# An antibody Fv against ribonuclease VapC41

## The starting complex

The starting design was an antibody Fv, with a heavy chain (HC) and a light chain (LC), set against a patch of loops and helices on ribonuclease VapC41 from Planctomycetia.

Target sequence: MHLPYVNLWLALIFDTHFHHSSAKEWFDNVAAGTCNFCRMTQQGFFRLVTNPSVLNDETLTLREAWDTWDRMLSDPRIGFVGEPENIESQWRNFTERDSFSNKVWSDAYLAALAKAADMELVTFDRSFAQYEGLNCNILS

Starting design: VH: DVQLQESGPGLVKPSQSLSLTCTVTGYSITSIGLWNWIRQFPGNELEWMGYIHSNGSTDYNPSLKSRISITRDTSKNQFFLQLNPVTTEDTATYYCARNPIGLFGFRYWGQGTLVTVSA VL: DIKMTQSPSLMSASPGEKVTMTCSASSSPLFLYWYQQKPRSSPKPWIYLASNLASGVPARFSGSGSGTSYSLTISSMEAEDAATYYCQQYNFSSRTFGAGTKLEIK

Here is the predicted structure of the unmutated complex.
């Protein structure tokens, strides 16, 4: 069971993405029903595909983003995972430290979701290596 | 604006190598996008052959993967197709084409060059 | 690989007629495109994401469909619409074209 970060989803869908070949090689080997969005990565995906700084003159409308979402979920490998009941304890474990950061919260939440649901987090972001005990696959 | 122009030999013998050049003007092949080869057979069927990415990586149509190579020379702003070996079934009009982002498909096409494979 | 089947392979229409051609896929693609090609010309982007007109495409054209079934419609045929139309799928770097529908003016 896999939980890709939003940057992997973009790299997979848009073969113009810098990391597309890594994302595709990984995705070609996943089994049916094992590659999941969660609510946070769904929202991240929508925000990025409707952002002109990301897609320039190919930026999606809100309706086109939902249509793209529906088409993605038609792939038998792609699914959706809800929030686990014990997520707060994992999220606290990853963030209860004496440091200042306003940007760690969403990344740590995703790490906590993956940990609590016993899933592999898949990303290009090496900062996810900081979460001790997280099953994480950092692609390059 | 970006312009693509195919060039190369119009006649190739069976079992030999087909080599084509796409010369790009008005845009750098190292800037965002995919640089594709697409061919059109005499019956008008279109086939995507593969691309070289702006980052230098390649992806190929599985049906051609054993015979195809796409490379580039960034100093000349050119990318190349090599298909080896060829048969008469490789007779086609060959196009180079660019996707900038990919959502709107192949937005820019060259004019095409006919390659005939015959003895 | 997703196989694309276009119907009909050849059709003709009089000026002012409504034209509909179809494209079916062996499995649901992520994205679906249409291209127009006239003789001695390269294909041109026509419709992207199944239903959106490319820049400069006349409003009489429309695209529709989802899953494995798609269509291109011309609400009122004009002589300049005579061309071959290709559908093309994208599915995670997989790309295939239909065989085309040749549209002639009567």
């Amino acid at each position: 069971m896999h939980l890709p970060y939003v940057n992997l989803w973009l790299a997979l869908i848009f073969d113009t993405h810098f990391h597309h070949s890594s994302a595709k090689e990984w995705f070609d080997n996943v089994a049916a029903g094992t590659c999941n969005f969660c609510r946070m990565t769904q929202q991240g995906f929508f925000r990025l595909v409707t952002n002109p700084s990301v897609l320039n003159d190919e930026t999606l409308t809100l309706r086109e983003a939902w249509d793209t979402w529906d088409r993605m979920l038609s792939d038998p490998r792609i699914g959706f995972v809800g929030e686990p009941e014990n997520i707060e304890s994992q999220w606290r474990n990853f963030t209860e430290r004496d440091s200042f950061s306003n940007k760690v919260w969403s990344d740590a939440y995703l790490a906590a979701l993956a940990k609590a649901a016993d899933m592999e987090l898949v990303t290009f972001d090496r900062s996810f290596a900081q979460y001790e005990g997280l099953n994480c696959n950092i692609l390059s | 604006d970006v312009q693509l122009q195919e060039s190369g030999p119009g006649l190739v013998k069976p079992s030999q190598s087909l080599s084509l050049t796409c010369t790009v003007t008005g845009y750098s092949i190292t800037s965002i996008g995919l640089w594709n080869w697409i061919r059109q057979f005499p019956g008008n069927e279109l086939e995507w052959m593969g691309y070289i990415h702006s980052n230098g990586s390649t992806d190929y149509n599985p049906s051609l993967k054993s015979r195809i190579s796409i490379t580039r020379d960034t100093s000349k702003n050119q990318f190349f197709l090599q298909l080896n070996p060829v048969t008469t079934e490789d007779t086609a009009t060959y196009y180079c084409a660019r996707n900038p982002i990919g959502l709107f498909g192949f937005r820019y096409w060259g004019q095409g060059t006919l390659v005939t494979v015959s003895a | 690989d997703i196989k694309m089947t276009q119907s009909p392979s050849l059709m003709s229409a009089s000026p002012g007629e409504k034209v509909t051609m179809t494209c079916s896929a062996s499995s649901s693609p992520l994205f679906l495109y249409w291209y127009q090609q006239k003789p001695r010309s390269s294909p041109k982007p026509w419709i992207y994401l199944a239903s959106n007109l490319a820049s400069g495409v006349p409003a009489r054209f429309s695209g529709s469909g989802s899953g494995t079934s798609y269509s291109l419609t011309i609400s009122s045929m004009e002589a300049e619409d005579a061309a071959t139309y290709y559908c093309q799928q994208y599915n995670f770097s997989s790309r295939t074209f239909g065989a085309g529908t040749k549209l002639e003016i009567k």

Numbering runs sequentially along each chain, and residues without an HC or LC label belong to the target. The HC lay along target residues F14 to F18 and the acidic pair D57 and E58. The LC covered L12, I13, F27 and M72 and also reached D15 and E64.

All structures and outcomes here were computed from models of the interface, not measured. Each round mutated the best design so far, called the template, and was compared with it.

## The light-chain CDR3 and neighbouring loops

Round 1 combined LC F92→D and LC S93→A. The phenylalanine had rested on target L12 and F27, and the serine on K24. The result was a large predicted loss. No reliable pose emerged, plausibly because a charge suited that hydrophobic patch poorly, though the mutations were not separated.

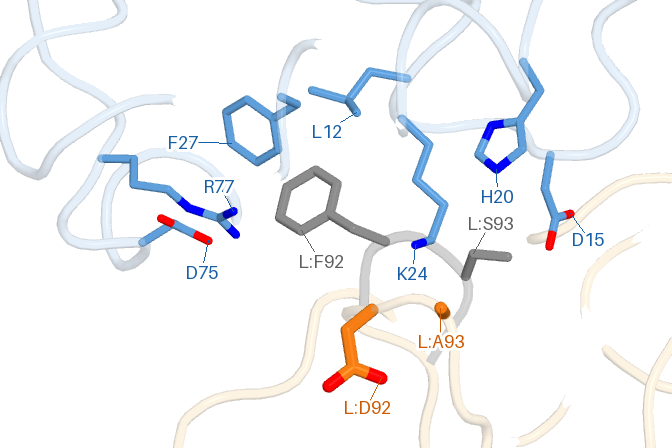
LC F92→D and LC S93→A laid onto the template's pose near target L12, K24 and F27, with old side chains gray, new ones orange and target residues blue. Throughout, dashed lines are the polar contacts of just the one model drawn; only those that persist from model to model count as bonds in the text.

Round 2 made LC R95→A, at an arginine that formed a salt bridge with target D15. Predicted binding was far weaker. The complex could not be placed with confidence, suggesting that D15 needed a positive partner here.

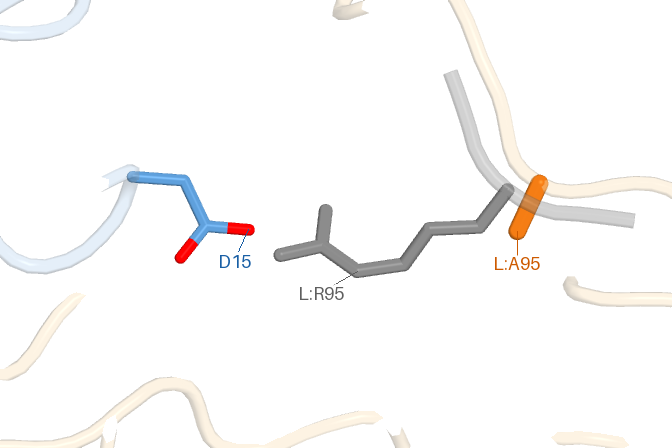
LC R95→A beside target D15.

Round 3 paired HC S57→T with LC F31→Y. The serine had grazed target S21, while the phenylalanine lay against I13 and T68. The variant underperformed in silico. The threonine still only grazed S21, the tyrosine barely reached I13, and hydrogen bonds elsewhere to I13, D15 and T16 disappeared, perhaps reflecting a shifted fit.

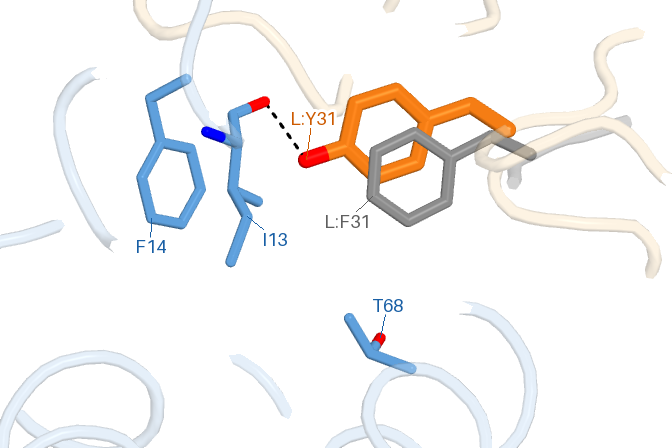
LC F31→Y with target I13, F14 and T68.

## The stretch from L55 to E64

Round 4 introduced HC F104→R and LC N52→R. The phenylalanine had packed on target E58 and bonded to it through its backbone; the asparagine had hydrogen-bonded to E64. Predicted affinity rose, and the pair entered the template. HC R104 formed salt bridges with D57 and E58, while LC R52 formed one with E64 and bonded to the T59 backbone. Positive charge probably suited this acidic surface, although HC R107 lost its bridge to D57.

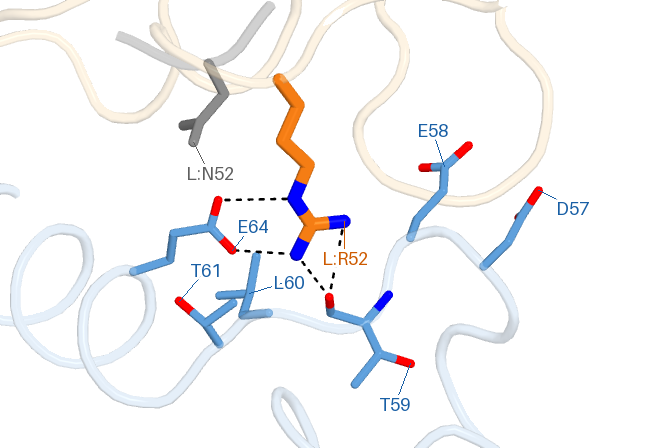
LC N52→R with target E58, T59 and E64.

Round 5 tried LC R52→N and LC F92→G, replacing the partner of target T59 and E64 and the ring that touched L12, F27, D75 and I78. Predicted binding fell sharply. No dependable pose was found. Since the starting design had docked with that asparagine, the missing ring was the likelier cause.

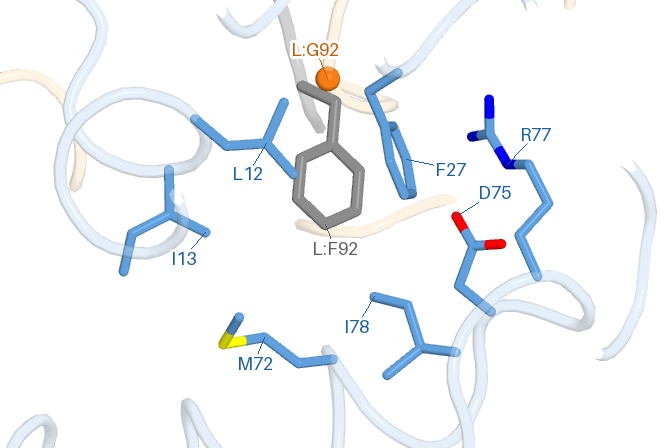
LC F92→G with target L12, F27, D75 and I78.

Round 6 made HC I101→L, where the isoleucine now only brushed target T16 and E58. Predicted binding was essentially unchanged, and the template stood. Leucine packed on E58, but swapping these similar side chains apparently mattered little.

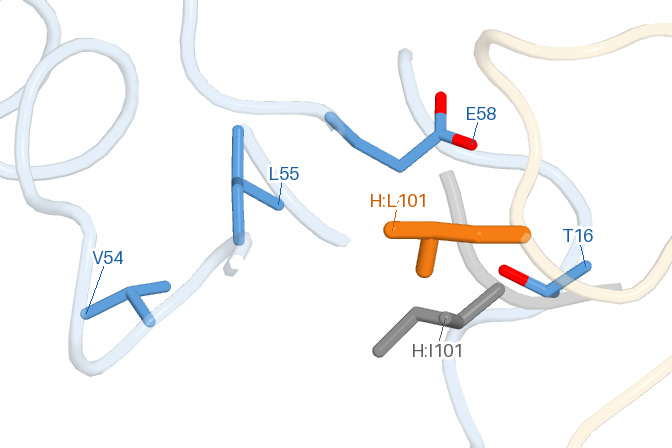
HC I101→L with target T16 and E58.

Round 7 made HC G102→Y, at a glycine in light contact with target T16 and E58. This gave a predicted gain and was carried forward. The tyrosine packed on F14 and L55, probably burying enough hydrophobic surface to outweigh the loss of the bridge between HC R104 and E58.

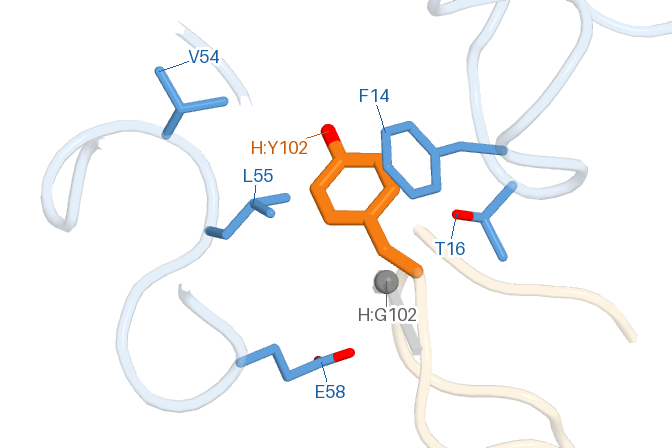
HC G102→Y with target F14 and L55.

Round 8 combined HC I101→G with LC R52→N. The isoleucine had been resting on target E58, and the arginine bonding to T59 and E64. Predicted binding was greatly reduced. Both replacements barely met the target, and HC R104 lost its bridge to D57, so the hold on the acidic stretch seemed to loosen as a whole.

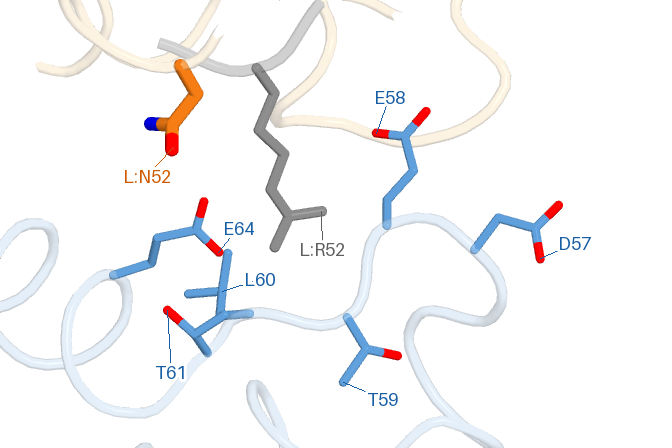
LC R52→N with target D57, T59 and E64.

## Around D15 and T16

Round 9 made LC Y90→R and LC R95→K. The tyrosine had bonded to the backbone of target I13 and packed on D15, with which the arginine formed a salt bridge. The variant outperformed the template in silico and replaced it. LC R90 bonded to the L12 and I13 backbones, and both new residues bridged to D15. A second positive partner for that aspartate was a likely reason.

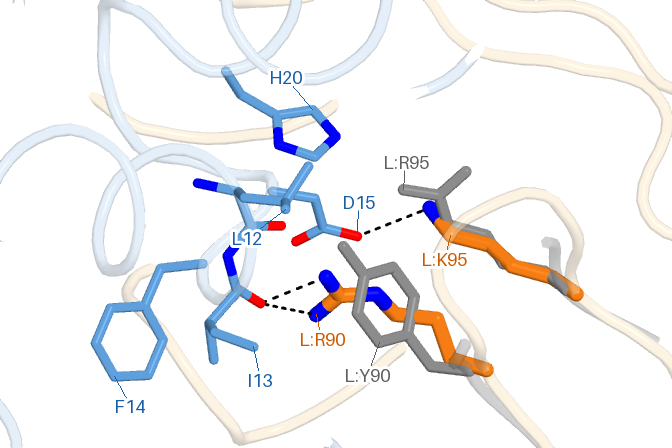
LC Y90→R and LC R95→K with target L12, I13 and D15.

Round 10 tested LC R90→K, at the arginine contacting target L12, I13 and D15. Predicted affinity held about level, so arginine stayed. Lysine kept the I13 bond and the D15 bridge but missed L12, suggesting that the charge mattered more than that extra bond.

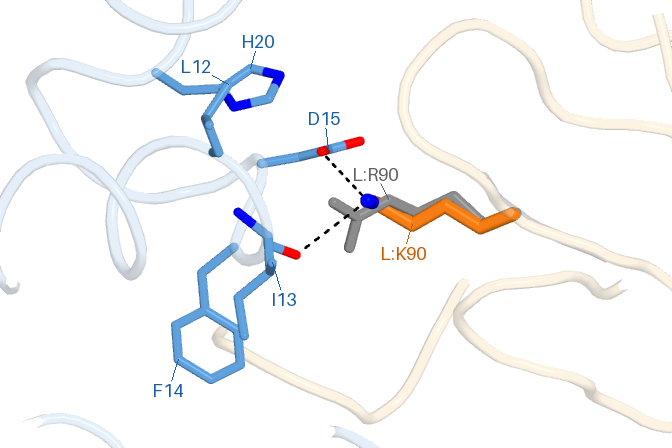
LC R90→K with target L12, I13 and D15.

Round 11 brought together HC I32→E, HC Y102→G and LC R52→N. The isoleucine had skimmed target T16; the tyrosine had touched F14, T16, L55 and E58; the arginine had held T59 and E64. Predicted binding was weaker. The glutamate found no steady partner, the glycine made only faint contacts, and the asparagine hydrogen-bonded to E64. Lost packing and a lost salt bridge could both have contributed.

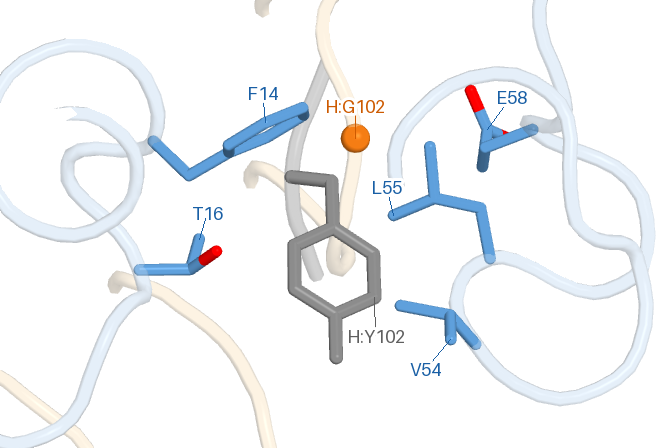
HC Y102→G with target F14, T16, L55 and E58.

Round 12 paired HC L34→K with HC D59→S. The leucine had lain on target D15 and T16, and the aspartate had formed a salt bridge with K24. A large predicted loss followed. The lysine bridged to D15 and bonded to its backbone, but the serine scarcely reached K24. Losing the K24 bridge, or crowding another positive charge around D15, may have been responsible.

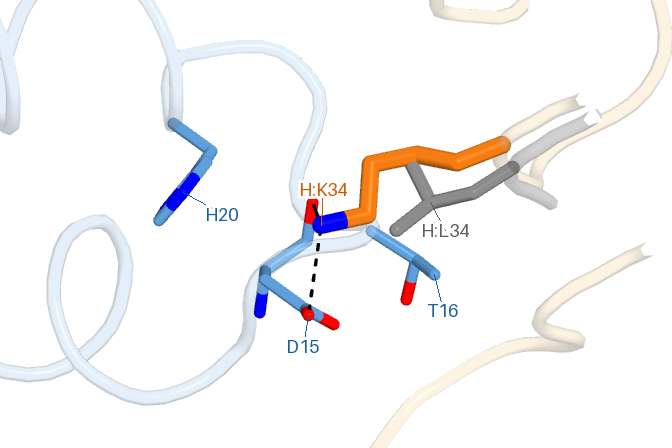
HC L34→K with target D15 and T16.

## The CDR1 loops and their neighbours

Round 13 tried HC I101→K and LC F31→Y. The isoleucine had been grazing target T16 and E58, and the phenylalanine packing on I13. Predicted binding stayed about the same, and neither mutation was kept. The lysine made only glancing contacts, while the tyrosine retained the packing and bonded to the I13 backbone. As in round 3, a variant with this tyrosine offered no predicted advantage.

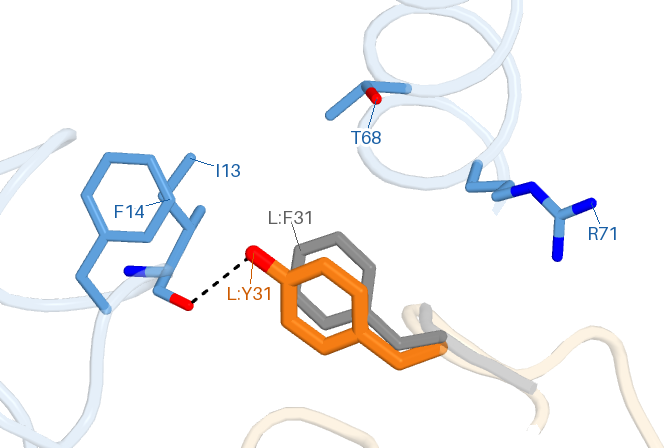
LC F31→Y with target I13, F14 and T68.

Round 14 made LC L30→Y, at a leucine nestled against target I13, R71 and M72. Predicted affinity fell steeply. The tyrosine hydrogen-bonded to D75 and still touched I13 and M72, but it left R71, and LC F92 lost contact with D75. The larger ring may have crowded the site, though these contacts hardly explained so large a drop.

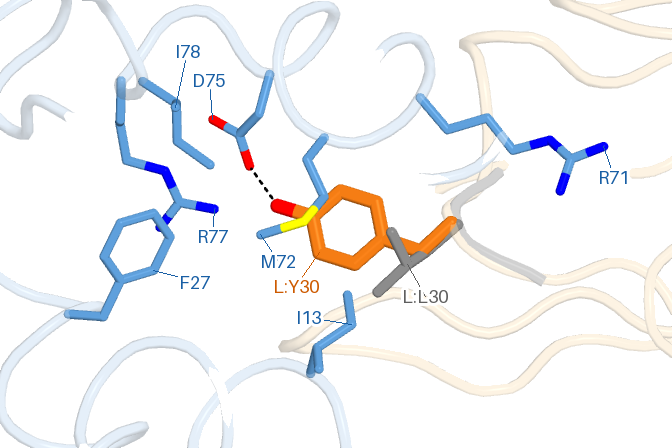
LC L30→Y with target I13, R71, M72 and D75.

Round 15 combined HC L34→N, HC I101→L and LC S51→H. The leucine had packed on target D15 and T16, the isoleucine had brushed T16 and E58, and the serine had barely met E64. Predicted binding improved, and all three joined the template. HC N34 hydrogen-bonded to the side chain and backbone of D15, and LC H51 packed on and bonded to E64. HC L101 touched E58 and bonded to T16 through its backbone. Because that leucine alone had made little difference in round 6, the new polar side chains were the likelier contributors.

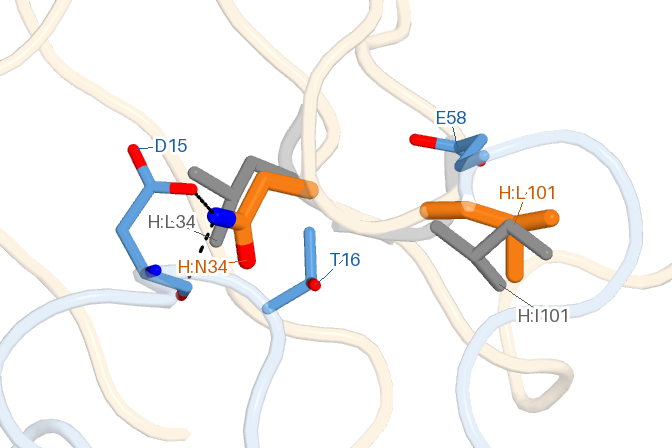
HC L34→N and HC I101→L with target D15, T16 and E58.

Round 16 made HC Y51→W and HC L103→P. The tyrosine had rested on target D15; the leucine had packed on F14, E58 and L60 and bonded to E58 through its backbone. Predicted binding was reduced. The tryptophan lay on H20 instead, and the proline kept only its packing on E58. Proline has no backbone NH to donate, which may have unsettled the loop, as both neighbouring backbone bonds from HC L101 and HC Y102 also vanished.

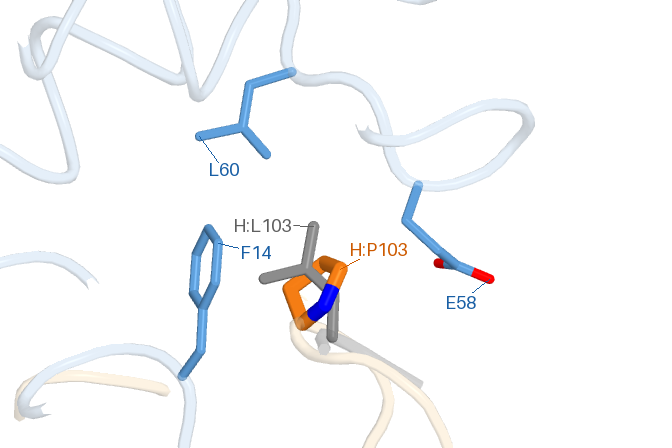
HC L103→P with target F14, E58 and L60.

## The complete interface

The best design came from round 15. It carried HC L34→N, HC I101→L, HC G102→Y and HC F104→R, together with LC S51→H, LC N52→R, LC Y90→R and LC R95→K. Its interface was modelled with confidence, and its predicted binding was far stronger than the starting design's.

Final design: VH: DVQLQESGPGLVKPSQSLSLTCTVTGYSITSIGNWNWIRQFPGNELEWMGYIHSNGSTDYNPSLKSRISITRDTSKNQFFLQLNPVTTEDTATYYCARNPLYLRGFRYWGQGTLVTVSA VL: DIKMTQSPSLMSASPGEKVTMTCSASSSPLFLYWYQQKPRSSPKPWIYLAHRLASGVPARFSGSGSGTSYSLTISSMEAEDAATYYCQQRNFSSKTFGAGTKLEIK

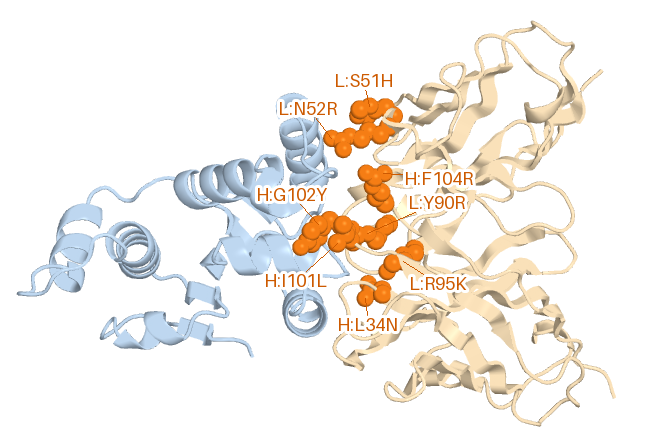
The whole final complex, with the target pale blue, the binder pale orange and side chains that differ from the start as orange spheres.

The predictions favored positive and hydrogen-bonding partners for the target's acidic residues. D15 was served by arginine or lysine at LC 90, lysine at LC 95 and a neutral asparagine at HC 34. D57 paired with arginine at HC 104, and E64 with histidine at LC 51 and arginine at LC 52. Most of these arrived in combinations, so their individual shares remained uncertain.

On hydrophobic surfaces, the models favored tyrosine at HC 102 against F14 and L55, leucine at HC 103 against F14 and L60, phenylalanine at LC 92 against L12 and F27, and leucine at LC 30 against M72.

The clearest changes to avoid, by prediction, were removing the charge at LC 95 and enlarging LC 30 to tyrosine. Combined mutations also argued against losing the LC 92 ring, the LC 52 arginine or the bridge from HC D59 to K24, and against lysine at HC 34 or proline at HC 103.